A phenylalanine on a loop was the landmark of this site, with side chains from separate helices of the starting design gathered around its ring. It belonged to our target, an N-acetyltransferase from Eubacteriales, and the design was a helical minibinder of 93 residues.

Here is the target: MEIEFKRITDFPRGTLATLLKDGYSFEPKFERNWHDQWQEFDDFFYDNPHIADFSGFMTVLEGKPIGFVSWNPTNLAESTEIGHNCILTKYKGNGYGKRQMREAVQRIIAQGAQRIVVWTNQVCVPAQHTYESAGFQFVKKSEEPFSEYAGQRIHYKIIVRSNLRELNTARNRFTNNKRGDGVFID

And here is the starting binder: RRRYLRRRFVRLIRRLRRRARREAEKVLDKIEELIEELDDGNERSDRILERIVDKLEEVLEVDDPEEILERLQDVAGNVYNSAKFNFEFYEER

Modelled complex:
Amino acid sequence: MEIEFKRITDFPRGTLATLLKDGYSFEPKFERNWHDQWQEFDDFFYDNPHIADFSGFMTVLEGKPIGFVSWNPTNLAESTEIGHNCILTKYKGNGYGKRQMREAVQRIIAQGAQRIVVWTNQVCVPAQHTYESAGFQFVKKSEEPFSEYAGQRIHYKIIVRSNLRELNTARNRFTNNKRGDGVFID
Amino acid sequence: RRRYLRRRFVRLIRRLRRRARREAEKVLDKIEELIEELDDGNERSDRILERIVDKLEEVLEVDDPEEILERLQDVAGNVYNSAKFNFEFYEER
């Protein structure tokens, strides 16, 4: 029952792609549409351990990696986007996904982010519950460009500082992120 | 990489029922848009383009007309997810 949050690089290359394949196995079209990107994402993090150490972590139960989370700190002072994250199918339904996401939010805030954003597919109901329980608030739905099996994308945000500025200079960056760009996946 | 693959698909998708043919044409148009965006001289883009060609050649070998649309949709989704991921955003850290 006790989980730990360890470095992604404490585990071998391929671990992230393996976790994603299992975590999204409830719908085979996820793997078909994402498997190349998942491999490239895994390779990128293991090729760049400083990024892996700063922008993600592994969730570990009794020495076994059971999940992970990542985030894109590109505009850390203004906005950070939650990236790929999952929990192994066997360990779903135990609250580990929620604990993992809350830890990620705490780290992102500690790194100085003023806003955290994420989106997920409409069919990923457990992910929606995870984000809501971690304090994310609904923003909008948008069209899924190449995946009718997923329905619509559901977008969430956390505002870390309530000083309004979700729309301030957002005309430059936040508006661009709201165009439904699929670069950052749950 | 030439437009002749699109011409080869015209014959294949004409075997589809009318509704499925219209959808396959839309999907091929989307794949063409992605190909145009990836024609930028970048080495990563070139690798993605090679995968597109390989995957499309596999679809041309599909015997069951009812599988053609799904396979094209899978190619489009796979390529979109690869093409739209921007690793450059991580490099600031």

The structures were all computed, as was every verdict on whether a swap helped, hurt or made no difference; nothing was measured.

That phenylalanine was the target's F146. The binder's fourth helix ran past it, along a polar stretch of the target from K29 to E40, and ended at a hydrophobic patch around the target's F44 and I51. Every swap was in the binder, and each variant was compared with the best design so far, the parent sequence.

The first variant, R44S/F85L, ranked far lower. In the binder's third helix, R44 had formed a salt bridge with the target's E40, while F85 in the fourth had rested against the target's Q37 and F41. Serine lacks the charge and leucine the broad ring, but with no reliable pose, neither loss could be singled out.

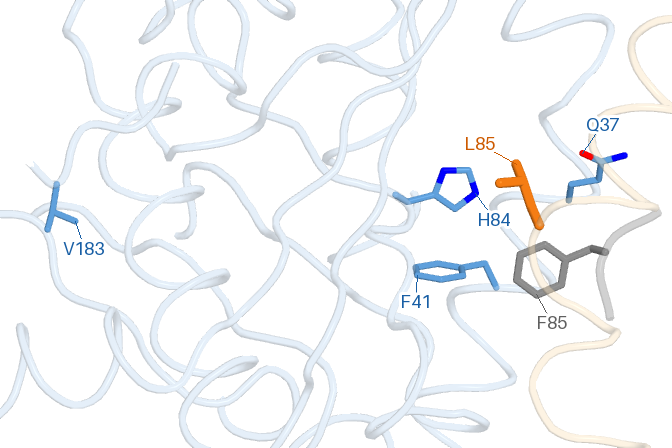
F85L beside target Q37 and F41, with the old side chain gray, the new one orange and the target's residues blue. Each close-up shows one of several predicted models, with close polar atoms joined by dashes; the text counts only contacts that most of the models share.

With K55I/G77P, computed binding fell sharply. Binder K55 had paired with the target's D36, and G77 had just grazed target N33 and F146. Isoleucine cannot make a salt bridge, and proline tends to break a helix; either might explain why the model could not place this binder.

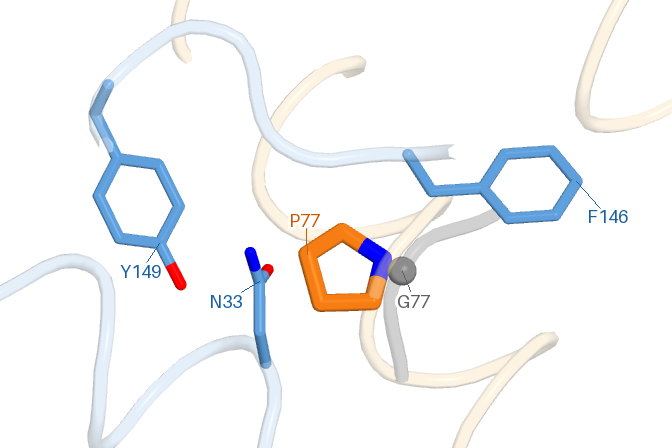
G77P laid onto the parent's pose, near target N33, F146 and Y149.

F87E/Y90I was predicted to bind much worse. Binder F87 had lain against target E40 and F44, and Y90 had nestled among target F44, F45, I51, W71, N72 and P73. Removing both rings and bringing an acid toward E40 probably suited this largely oily patch poorly, and no dependable pose emerged.

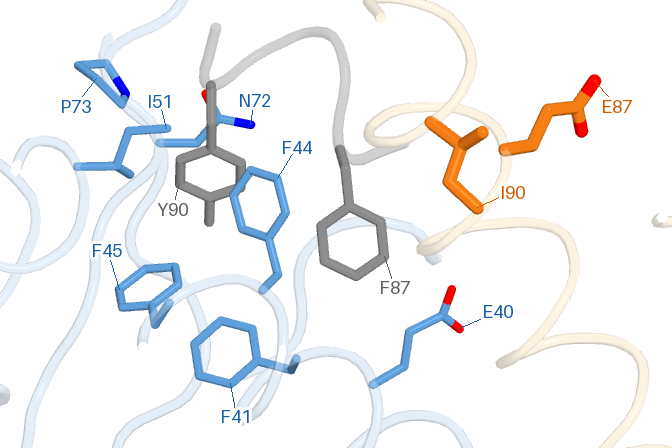
F87E/Y90I laid onto the parent's pose, with target E40, F44, F45 and I51.

D29E/F89W ranked higher and became the parent sequence. Binder position 29, in the second helix, had no steady contact before or after. At 89, tryptophan kept the backbone hydrogen bond to target T74 but packed on N72 instead of T74 and F184, and its neighbor Y90 gained target S55. The larger ring was the likelier contributor, though it was not tested alone.

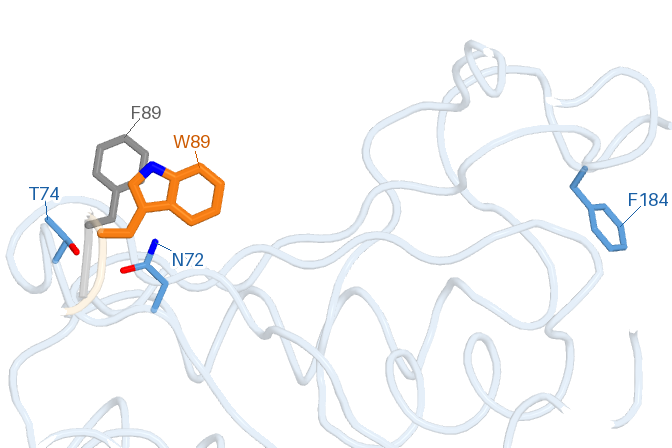
F89W with target N72, T74 and F184.

N78Y/F87P was predicted to diminish binding greatly. Binder N78 had hydrogen-bonded to target D36 and the backbone of R32, a job suited to a compact amide. Tyrosine may have been too bulky there, while proline removed F87's ring and probably strained the helix. The complex could not be modelled with confidence.

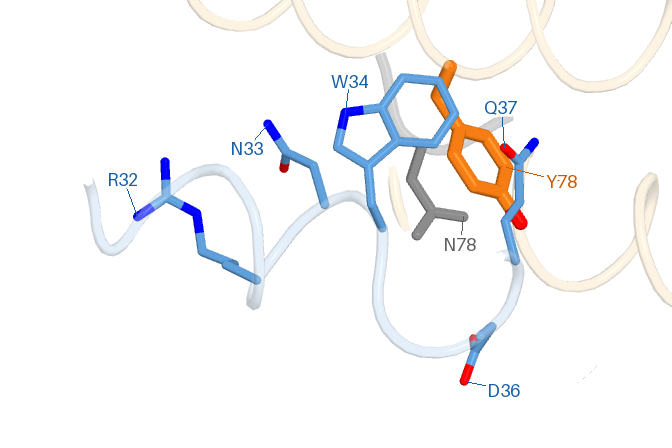
N78Y among target R32, N33 and D36.

For K30I/F87K, computed binding went down. Isoleucine at binder position 30 still leaned on target F146, as lysine had, but K87 held none of the phenylalanine's contacts with target E40, F41 and F44. The pose shifted, W89 lost its hydrogen bond to target T74, and Y90 left target F45 and I51, suggesting that the ring had helped seat this end of the helix.

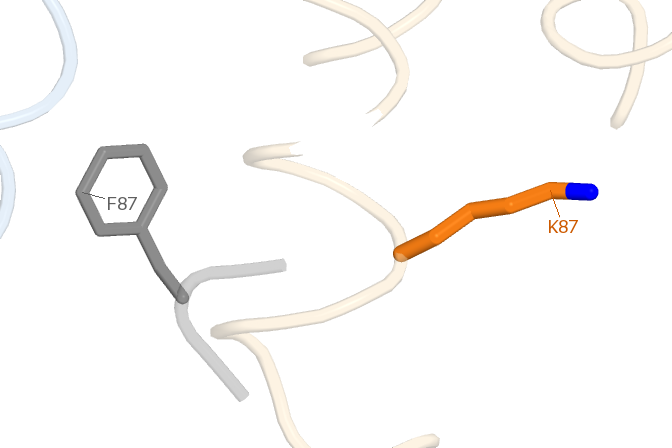
F87K with the old binder laid onto the new pose, and no target residue near enough to draw.

Y80R/Y90F ranked far below the parent. Binder Y80 had covered target P145 and F146; arginine kept only P145 and put a positive charge near the target's R153. At 90, phenylalanine retained target F44, I51 and P73 but lost the tyrosine's other contacts as the pose moved. Charge repulsion and thinner packing could both have contributed.

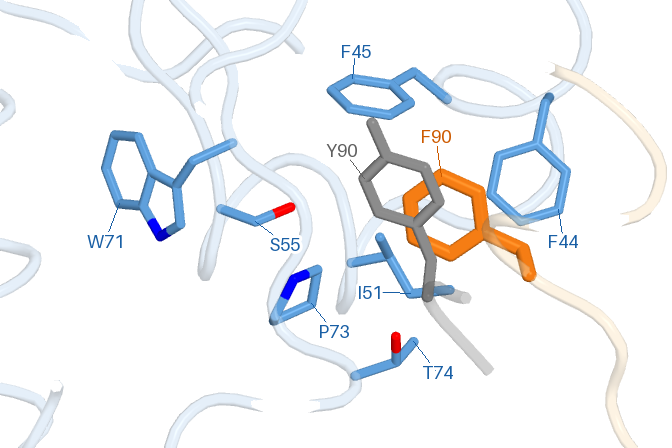
Y90F with target F44, F45, I51, W71 and P73.

G77F/Y90F was also predicted to bind far worse. It again removed the binder's Y90 hydroxyl, and it put a ring where glycine had sat close to target N33 and F146. This time there was no trustworthy pose, which hinted at crowding around position 77.

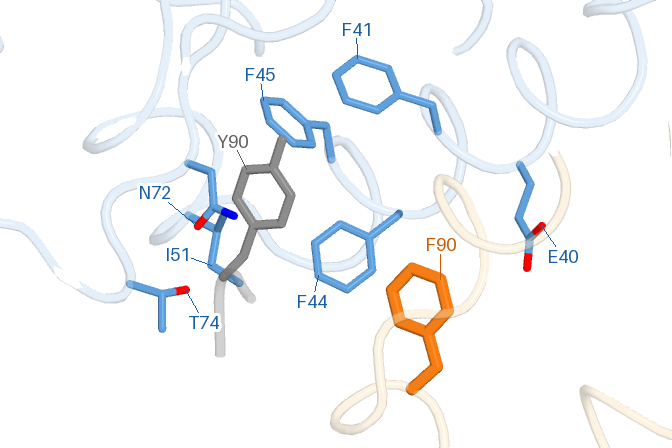
Y90F laid onto the parent's pose, near target F44, F45 and I51.

E91N/R93K, in the binder's tail, ranked lower. Position 91 traded a glancing touch on target F44 and I51 for one on T74. Binder R93 had packed against target F54 and P73, whereas lysine found no steady partner, and Y90 lost target I51, S55 and W71. The tail may have helped hold that tyrosine in place.

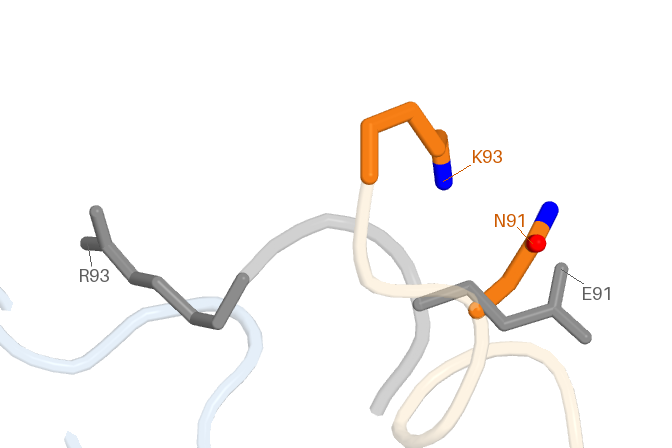
E91N/R93K with the old binder laid onto the new pose, and no target residue within drawing range.

Computed binding dropped steeply with L34A/A76T. Both binder residues had packed on target F146, from the second and fourth helices respectively. Alanine shortened one support, while threonine added a branched, polar group at the other. Either could have spoiled the fit, and the pose was left uncertain.

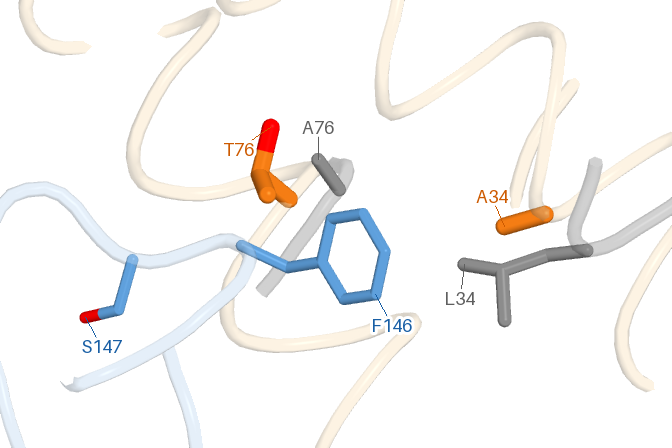
L34A/A76T beside target F146 and S147.

G77F/W89F ranked much lower. Binder W89 had touched target N72 and bonded through its backbone to T74, and the variant gave no reliable pose. Since the starting design had docked with phenylalanine at 89, suspicion fell mainly on the bulk at 77.

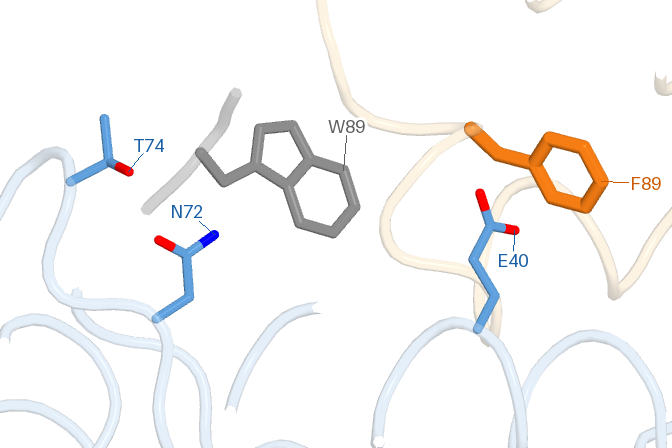
W89F laid onto the parent's pose, with target E40, N72 and T74.

L34F/N81L was predicted to weaken binding severely. Binder N81 had packed on target W34 and hydrogen-bonded to the backbone of N33, a bond that leucine's side chain cannot make. Phenylalanine at 34 may also have been too large beside target F146. No convincing pose was available to separate these explanations.

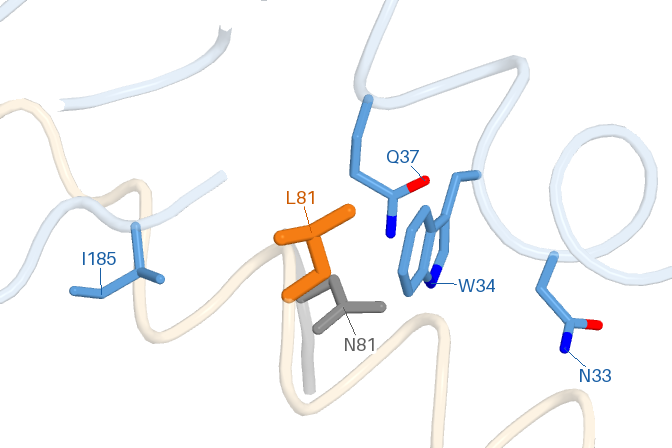
N81L near target N33, W34 and Q37.

Q73K/G77F came out far down the ranking. Binder Q73 had lain against target E148, so a lysine might have found a complementary charge. But as in the earlier variants with F77, the model could not settle the binder, again suggesting too little room for a ring.

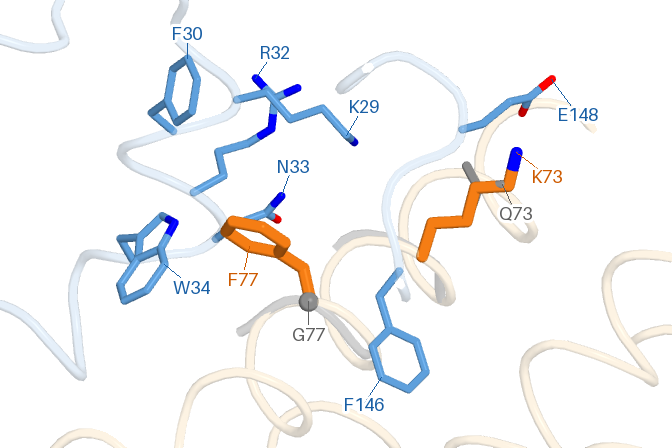
Q73K/G77F laid onto the parent's pose, with target N33, F146 and E148.

E88D/Y90W was predicted to bind worse. Neither acid at binder position 88 made a steady contact. Tryptophan at 90 kept only target F44 from the tyrosine's broad footprint, and binder R93 moved from target F54 to F44. The bigger ring apparently fitted the hollow less well.

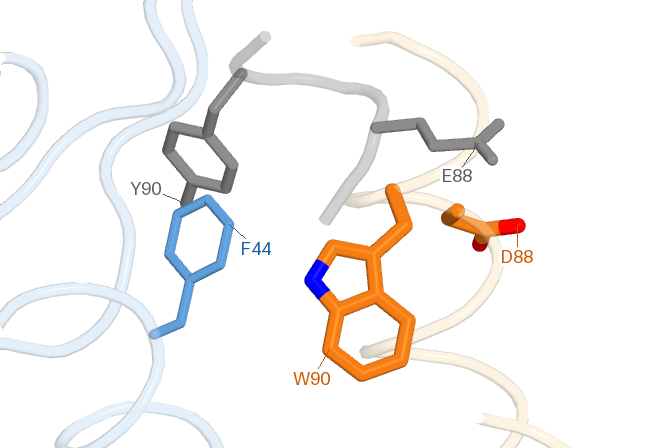
E88D/Y90W with the old binder laid onto the new pose, beside target F44.

R44H/A76G was predicted to boost binding, and it became the parent sequence. Histidine gave up the salt bridge to target E40, and glycine only brushed target F146. Yet the pose shifted: binder V27 and I31 closed on F146, and binder R51 took over the pairing with E40.

Elsewhere, binder F87 left target E40 and F41, D74 lost its salt bridge to target R32, and W89 occupied much of Y90's former hollow. Removing the methyl group at 76 may have let F146 settle against the second helix, although the swaps were not separated.

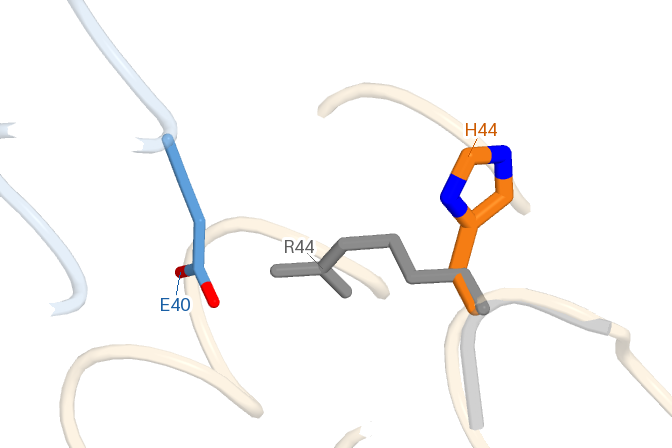
R44H beside target E40.

G77V/S82T ranked far lower than this new parent. Valine packed on target N33 and F146, but binder V27 and I31 lost their hold on F146, as though wedged away. Threonine at 82 also failed to keep the serine's hydrogen bond to target E40.

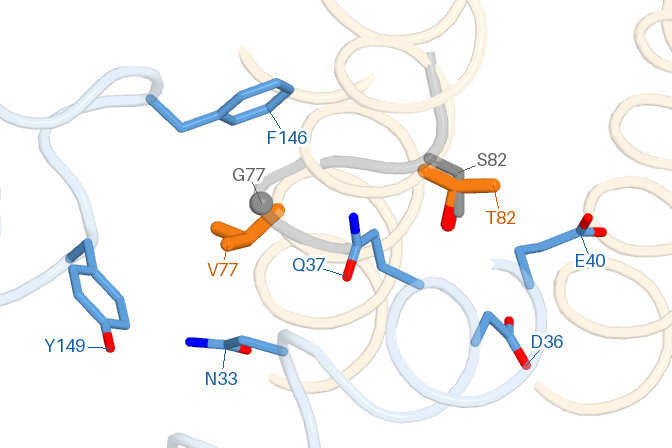
G77V/S82T with target N33, E40 and F146.

With Q73N/N78S, computed binding went down heavily. Binder position 73 moved from target S147 to F146. Serine at 78 still touched target N33 but lost the hydrogen bonds to H35, D36 and the R32 backbone, probably for lack of reach. Binder D74 also switched its salt bridge from target K29 to R32.

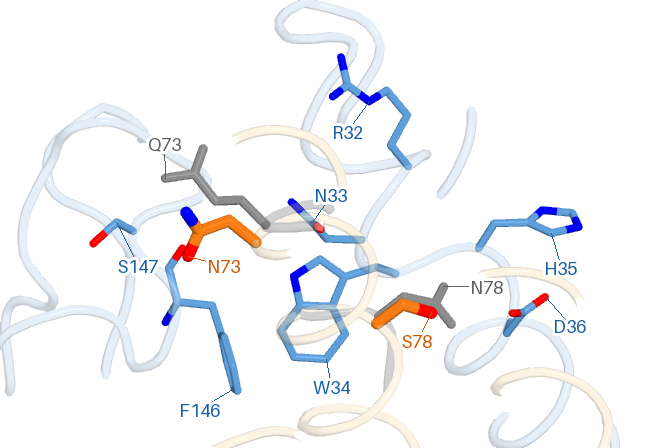
Q73N/N78S with target R32, H35, D36, F146 and S147.

L34E/E88R was predicted to bind much worse. Arginine at binder position 88 removed a like-charge pairing with target E81 but gained no steady contact. Glutamate at 34 lost the leucine's packing on target F146, and the pose shifted, with binder E70 leaving target K29. An acid was probably a poor neighbor for that aromatic ring.

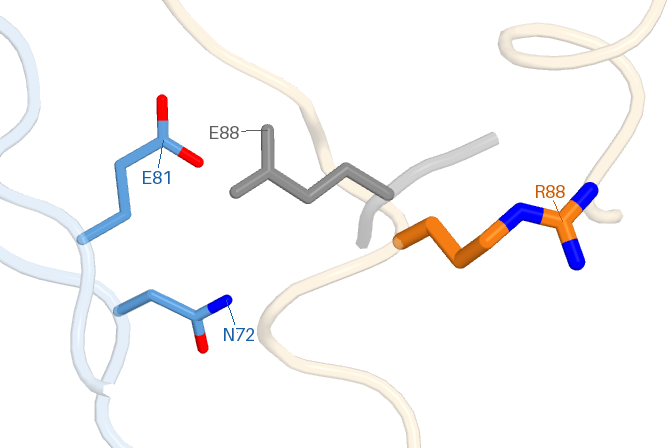
E88R near target N72 and E81.

The best design overall was therefore D29E/R44H/A76G/F89W, which ranked far above the start and had a confidently predicted interface.

Its sequence was: RRRYLRRRFVRLIRRLRRRARREAEKVLEKIEELIEELDDGNEHSDRILERIVDKLEEVLEVDDPEEILERLQDVGGNVYNSAKFNFEWYEER

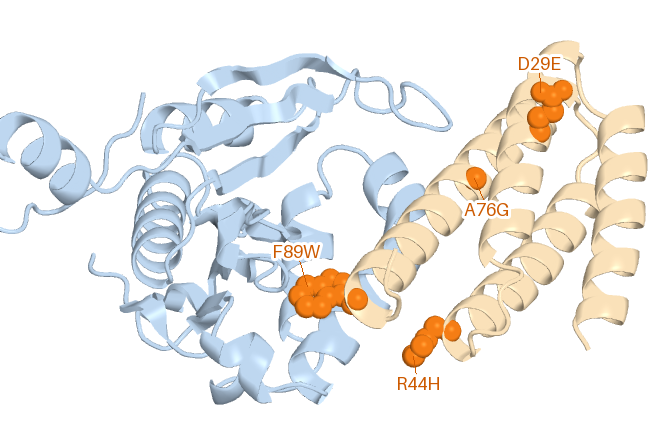
The final complex, with the target pale blue, the binder pale orange and the side chains that differ from the start as orange spheres.

So what did this target want? Because swaps came in pairs, the lessons for single positions remain inferences. Around target F146, the predictions favored a nonpolar cradle of binder V27, I31, L34 and Y80, together with K30 and with glycine at 76 and 77. Every variant that replaced L34 or enlarged G77 ranked far lower.

Along the polar stretch, they favored asparagines at binder 78 and 81 to reach the target's backbone, and serine at 82 to bond with target E40. Charges were complementary, with binder R51 facing target D36 and E40, and binder E70 and D74 facing target K29 and R32.

At the hydrophobic end, they favored aromatic rings: binder F85 against target F41 and F44, W89 against target F44, I51 and P73, and Y90 beside it, although Y90 was varied only while it still filled the hollow itself. The changes to avoid, by these predictions, were proline in the fourth helix, bulk at 77, and charged side chains in place of the binder's nonpolar packing.